Reshaping a nanobody against a hemerythrin-like protein

A histidine sits where a helix gives way to a loop in our target, a hemerythrin-like domain-containing protein from Flavihumibacter. Its ring can both pack and hydrogen-bond, and the surrounding site mixes hydrophobic, small polar and acidic side chains. The binder is a nanobody. All structures and binding outcomes here are computed, and none is measured.

Target sequence: MQRAEALQPLSRQHKAALMTCLLVRKGVSRQAPIATIVDFIRKSWEQDIAPHMAAEENVLLPLLNSHPKGKAFAATILRDHDLIRTSITHLPMDGTNYRLLGDIADMLEQHIRYEERIVFQEMQAFIPADTLNKLHITESSTAPVCNTYPVHFWE

Starting nanobody: QVQLQESGGGLVQAGGSLRLSCAVSGSIYGILYMGWYRQAPGKQREFVASIIGGNLINYRDSVKGRFTISRDNAKNTVYLQMNSLKPEDTAVYYCNADVKQNPTTSRSYDYWGQGTQVTVSS

Predicted structure:
């Protein structure tokens, strides 16, 4: 099934977020300075990921909750968002380690793939196309942090 | 309203152990974050340990291996088991929690306890 036009903005943001996850994991594997990886995660959160999750919570989740088949998807998405948001916003200044950073990248990647492979596929089947096309997802014109971050700690 | 109640502080000799507890009460749907911080006189408050969800645990490097954080979800309580205590661990210990009051929104609120004194004598 082709990705519905109304969902394509979210899928584009997912591609950038998957790149962010990849770069964090490369930084962990190369044992790049933890402070640099943390700064990269925080900037990616503020500019890219937090607005993306807000759009899903404000626009996508109400639509899912309006359908019986969508309620469990909406609950799982919000639970994943709560965990990811809390993990990033509570990164400590002292005691952050590579395992925690890798876990954050893994949680975010698993969540994105759940949305793409399961939620978006299923909701396109049970939500009428006319209803989906009423979604309005705002996209930033600013390039994602994974494309602009000046310290290439992953190389 | 949400309240955090710490207990378990006190005076202990170096090498000894203490167990701190922090109970969270009030209008709670869920607790997203529970953490322990400490502040010695004349110093800034510093992170000690945290637990996110049920299983994402982190420690300040200087306490790793000596301190263990855990939580009891049924009691909305977080614990800090402190072993092999050193005079440098002397501080007021504060509990911190990020609490969600509504299951259908992302809104959560940050709360602090009043603190409990831990004094480690040499």
């Amino acid at each position: 099934m082709q990705r519905a036009e109304a969902l394509q903005p979210l899928s584009r943001q997912h591609k950038a977020a998957l790149m962010t996850c990849l770069l964090v994991r490369k930084g962990v594997s190369r044992q790049a300075p933890i402070a640099t990886i943390v700064d990269f995660i925080r900037k990616s959160w503020e500019q890219d990921i937090a607005p993306h999750m807000a759009a899903e919570e404000n626009v996508l989740l109400p639509l899912l909750n309006s359908h019986p088949k969508g309620k469990a998807f909406a609950a799982t998405i919000l639970r994943d968002h709560d965990l990811i948001r809390t993990s990033i916003t509570h990164l400590p200044m002292d005691g952050t380690n590579y395992r925690l950073l890798g876990d954050i990248a893994d949680m975010l990647e698993q969540h994105i793939r759940y949305e793409e492979r399961i939620v978006f596929q299923e909701m396109q089947a049970f939500i009428p196309a006319d209803t989906l096309n009423k979604l309005h997802i705002t996209e930033s014109s600013t390039a994602p942090v994974c494309n602009t971050y000046p310290v290439h700690f992953w190389e | 309203q949400v309240q955090l109640q710490e207990s378990g502080g006190g005076l202990v000799q170096a090498g000894g152990s203490l167990r701190l507890s922090c109970a969270v009460s009030g209008s709670i749907y869920g607790i997203l974050y529970m953490g322990w911080y400490r502040q010695a006189p004349g110093k800034q408050r510093e992170f000690v340990a945290s637990i996110i969800g049920g299983n994402l645990i982190n420690y300040r490097d200087s306490v790793k291996g000596r301190f263990t954080i855990s939580r009891d979800n049924a009691k909305n309580t977080v614990y800090l088991q402190m072993n092999s205590l050193k005079p440098e661990d002397t501080a007021v210990y504060y509990c911190n929690a990020d609490v969600k009051q509504n299951p259908t929104t992302s809104r959560s609120y940050d709360y602090w306890g009043q603190g409990t004194q831990v004094t480690v004598s040499s």

Residues are numbered sequentially along each chain, with no antibody scheme. Each step alters the baseline, meaning the best design so far.

Step 1. In our computational screen, N58→F is predicted to weaken binding greatly. In the starting nanobody, this CDR2 asparagine hydrogen-bonds to target N97 and the backbone of G95, and rests against L100. Phenylalanine cannot make those bonds, which may contribute to the loss, but the variant yields no reliable structure to inspect. The starting design remains the baseline.

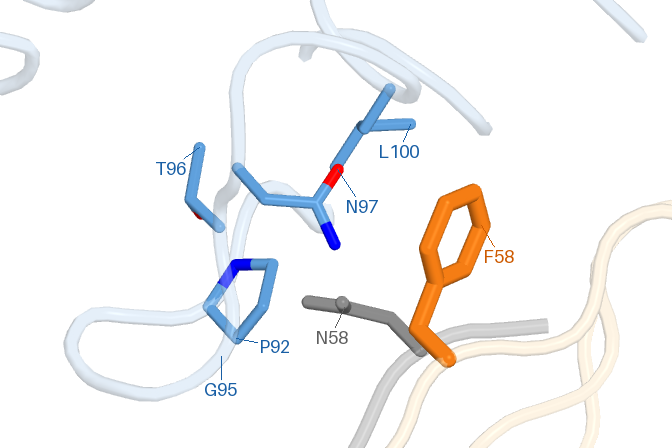
N58→F near target G95, N97 and L100, with the old side chain in gray, the new one in orange and target residues in blue. Here and below, any dashes link polar atoms that lie close in one sampled model; the text follows the consensus of the predictions, so the two can differ.

Step 2. The N58→F + Y59→I change is predicted to help binding. F58 trades the asparagine's hydrogen bonds for packing against target L91, P92 and L100, a nonpolar patch suited to an aromatic ring. Binder position 59 only grazes target G95, before and after. Elsewhere, binder D61 gains a backbone hydrogen bond to target D94, while binder L56 leaves target D103. Since F58 alone fares badly, the smaller neighbor probably allows the ring to settle. Both swaps enter the baseline.

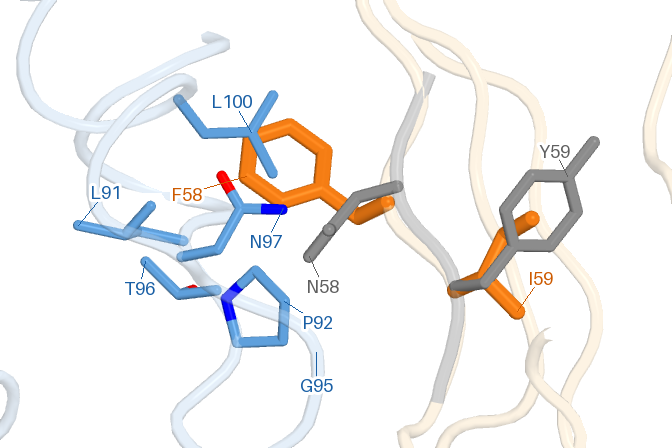
N58→F + Y59→I with target L91, P92, G95 and L100.

Step 3. Compared with the baseline, the binder carrying P103→M shows a loss of predicted affinity. Either residue at this CDR3 position merely brushes target L78, so contacts do not explain the result. Proline restricts the backbone and may help hold the loop in shape. P103 stays.

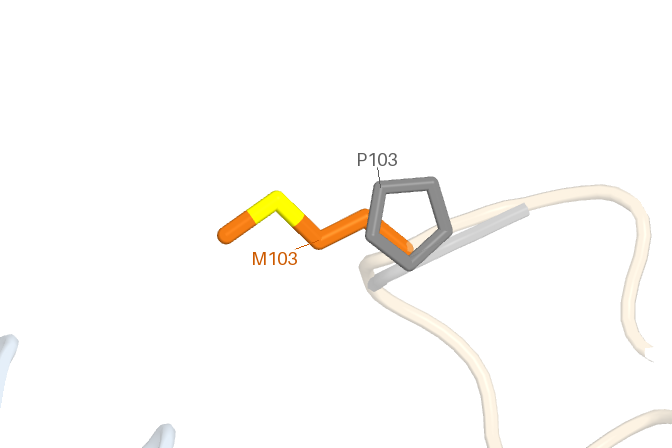
P103→M, with no target residue near enough to draw.

Step 4. Carrying D98→K, the binder is predicted to bind better than the baseline. This CDR3 residue lies against target H90 both before and after, and binder R60 adds packing against target D94. Replacing a negative charge with a positive one plausibly suits a site bearing the acids E57, D82, D94 and D103, although K98 shows no salt bridge of its own. The swap is carried forward.

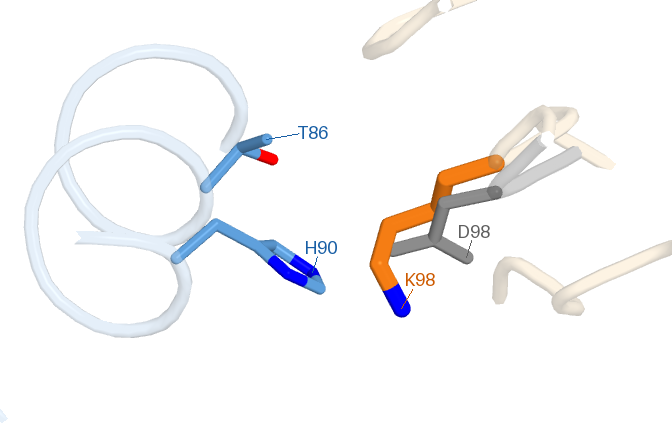
D98→K with target T86 and H90.

Step 5. With L56→I included, the binder is expected to fall far short of the baseline. The CDR2 leucine touches target L100 and D103, whereas isoleucine meets M107. Binder Y33 and I52 pick up target T86 and S87 respectively, but the backbone bond from binder D61 to target D94 disappears. The side chains are the same size, so shape is the likely issue. L56 is kept.

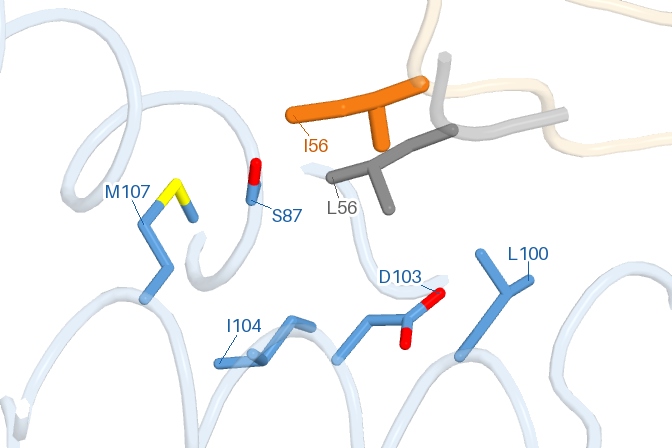
L56→I with target L100, D103 and M107.

Step 6. In the I57→T variant, the modelled interaction is much weaker. This CDR2 isoleucine only skims target L100, and threonine makes no lasting contact. Yet the nanobody shifts, and its S106 loses a hydrogen bond to target E57. Isoleucine may support the local structure in a way that the smaller, polar threonine cannot. The baseline stands.

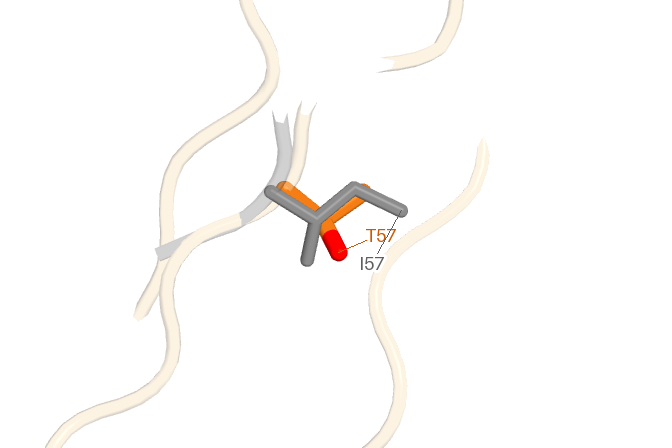
I57→T, with the old binder overlaid on the new pose and no target residue close enough to draw.

Step 7. Our screen predicts that I59→Y weakens binding sharply. Restoring the original tyrosine removes a glancing contact with target G95, and the nanobody adopts a different pose. This echoes step 1, where F58 also sits beside Y59, and suggests that position 59 acts indirectly, through how CDR2 is presented. I59 stays.

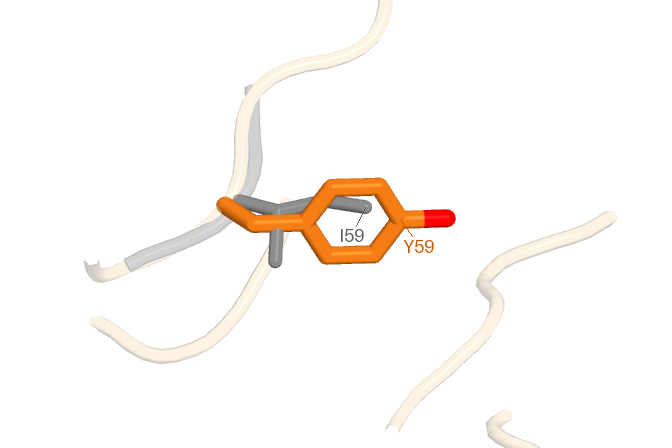
I59→Y, with the old binder superimposed on the new pose and no target residue within drawing distance.

Step 8. The S106→T change badly hurts predicted binding. The CDR3 serine hydrogen-bonds to target E57, while threonine only presses against it. Threonine still has a hydroxyl, but its extra methyl may keep that group from pointing at the carboxylate. The swap is dropped.

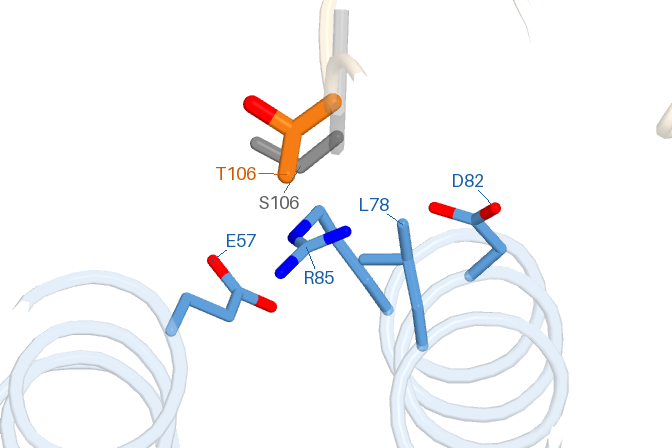
S106→T with target E57, L78, D82 and R85.

Step 9. Relative to the baseline, the binder carrying L32→I shows a large loss of computed affinity. Both versions of this CDR1 residue sit against target D82 and T86, and binder Y33 even gains contact with T86. Farther off, however, the hydrogen bond from binder S106 to target E57 is lost. Branching next to the backbone may disturb how CDR1 and CDR3 fit together. L32 remains.

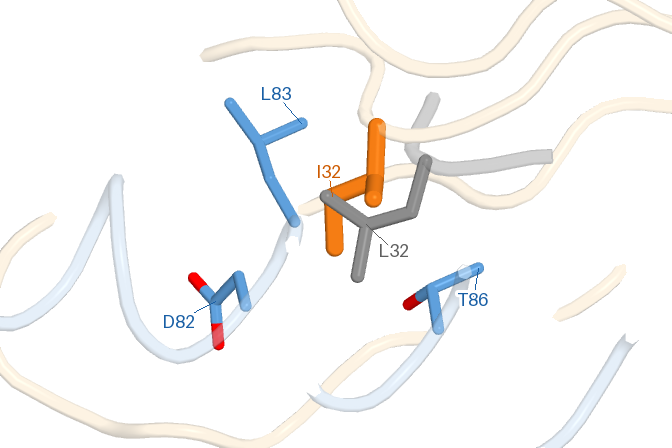
L32→I with target D82, L83 and T86.

Step 10. Carrying L56→Y, the binder is predicted to bind far worse than the baseline. Tyrosine keeps target D103 and reaches L83 and M107, but gives up L100, while binder Y33 gains target T86. Isoleucine at this position also loses target L100, so leucine's fit there may matter more than broader contact. The baseline is unchanged.

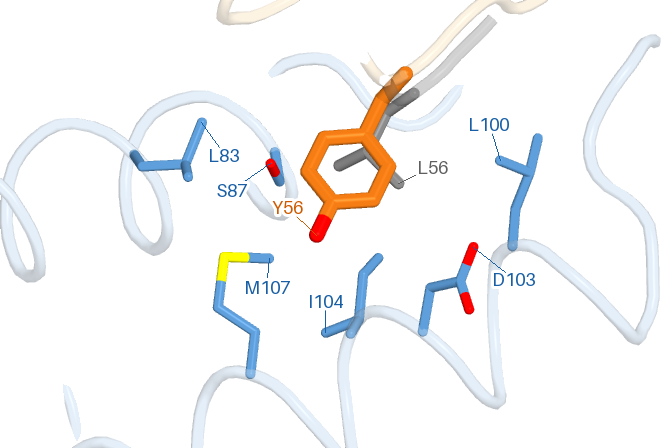
L56→Y with target L83, L100, D103 and M107.

Step 11. As long as I52→L is included, the binder is expected to underperform the baseline by a wide margin. The CDR2 isoleucine rests on target T86, and leucine extends that contact to S87 and H90. Meanwhile, binder D61 and S106 lose their hydrogen bonds to target D94 and E57 respectively. A reshaped side chain in the middle of the interface may unseat its edges. I52 is retained.

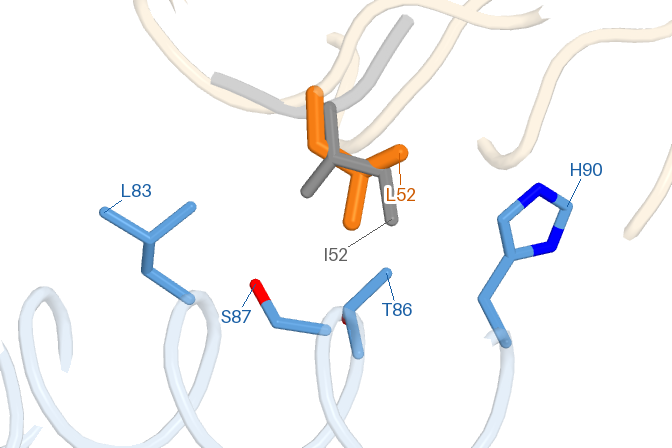
I52→L with target T86, S87 and H90.

Step 12. In the L56→K + T105→W variant, the predicted interaction is greatly weakened. Beforehand, binder L56 lies against target L100 and D103, and T105 in CDR3 just reaches target L78. The variant cannot be placed on the target with confidence, so its contacts are unknown. A charge beside a hydrophobic patch or a bulky ring in CDR3 could each be costly, and the blame cannot be divided. Neither swap is kept.

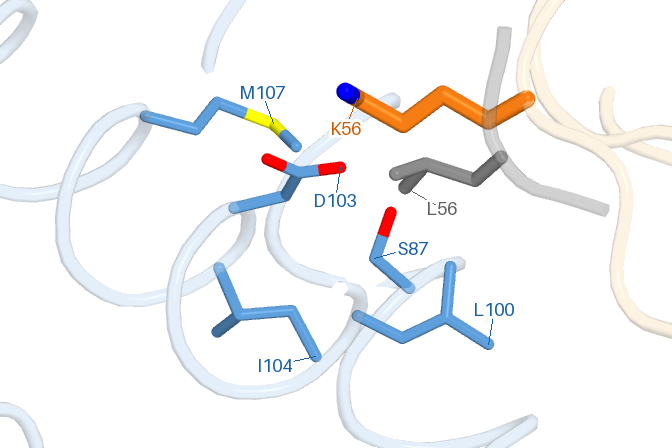
L56→K with target L100, D103 and M107.

Step 13. In the screen, D110→L is predicted to strengthen binding. The CDR3 aspartate has only marginal contact with target H90, and leucine has no persistent target contact, but binder S50 now packs against that histidine. The benefit therefore seems indirect. Shedding a negative charge may suit this acidic site, as in step 4, or leucine may help arrange the loop. L110 joins the baseline.

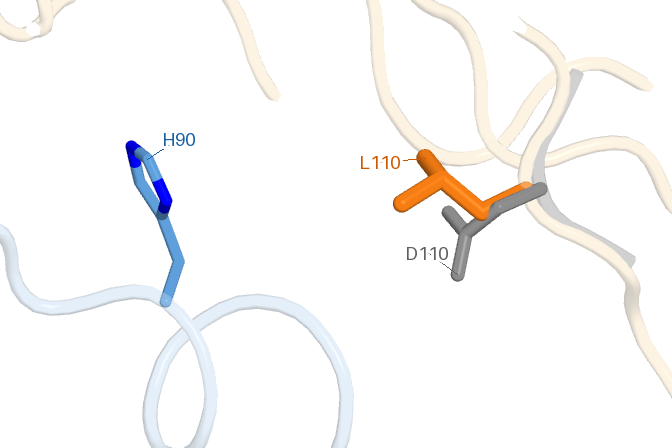
D110→L with target H90.

Step 14. The F58→L change severely hurts computed binding. In the current baseline, the ring spans target H90, P92, G95 and L100, of which leucine retains only L100. Binder F47 also loses its packing with target H90, and binder D61 with target D94, although binder L56 gains target M107. Hydrophobicity alone appears insufficient here, and the ring's breadth probably matters. F58 stays.

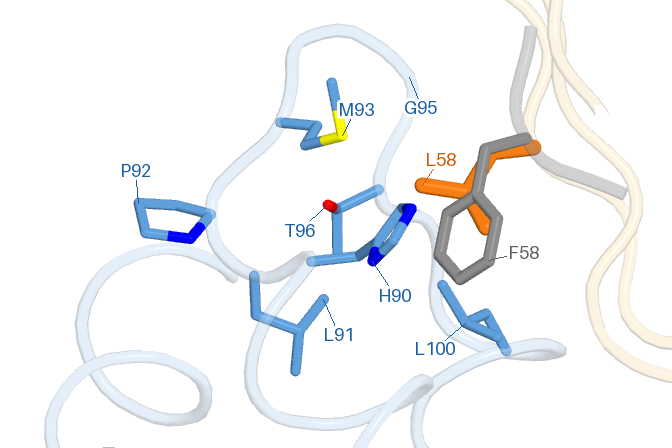
F58→L with target H90, P92, G95 and L100.

Step 15. Compared with the baseline, the binder carrying L32→S + S50→D shows a steep loss of predicted affinity. Binder L32 leans on target D82, whereas serine finds no stable partner. Binder S50, in CDR2, packs against and hydrogen-bonds to target H90, whereas aspartate forms a salt bridge with target R99 in a different pose. That bridge apparently cannot make up for the arrangement lost, though either swap could be responsible. Both are discarded.

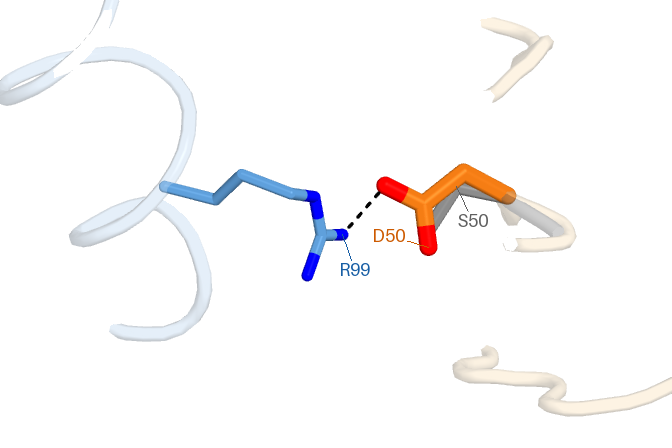
S50→D with target R99, the old binder overlaid on the new pose.

The best design is the baseline from step 13, carrying N58→F + Y59→I + D98→K + D110→L. It is predicted to bind far better than the starting nanobody, and its interface is modelled with confidence.

Final nanobody: QVQLQESGGGLVQAGGSLRLSCAVSGSIYGILYMGWYRQAPGKQREFVASIIGGNLIFIRDSVKGRFTISRDNAKNTVYLQMNSLKPEDTAVYYCNAKVKQNPTTSRSYLYWGQGTQVTVSS

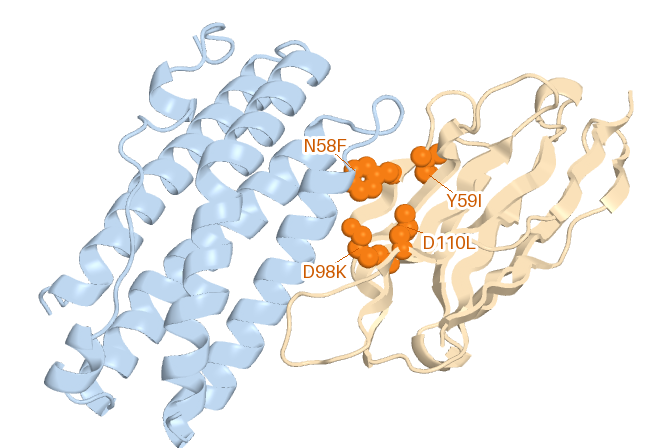
The whole final complex, with the target in pale blue, the binder in pale orange and the side chains that differ from the start as orange spheres.

The predictions favor a binder that surrounds target H90, here using Y33, F47, S50, I52 and F58, with the small hydroxyl of S50 supplying a hydrogen bond. At binder position 58 they favor an aromatic ring reaching target P92 and L100, provided that position 59 holds isoleucine in place of tyrosine. Around this center, binder R60 and K100 form salt bridges with target D94 and D82 respectively, and binder position 106 prefers serine for its hydrogen bond to target E57. Replacing the binder's aspartates at 98 and 110 with lysine and leucine is also favored, perhaps because the site is acidic.

The predictions also favor keeping the exact aliphatic shapes of binder L32, I52 and L56, along with I57 and P103, which hardly reach the target. The swaps to avoid include seemingly conservative ones, such as exchanging leucine and isoleucine at the interface, where added packing comes at the cost of a hydrogen bond to target E57 or D94.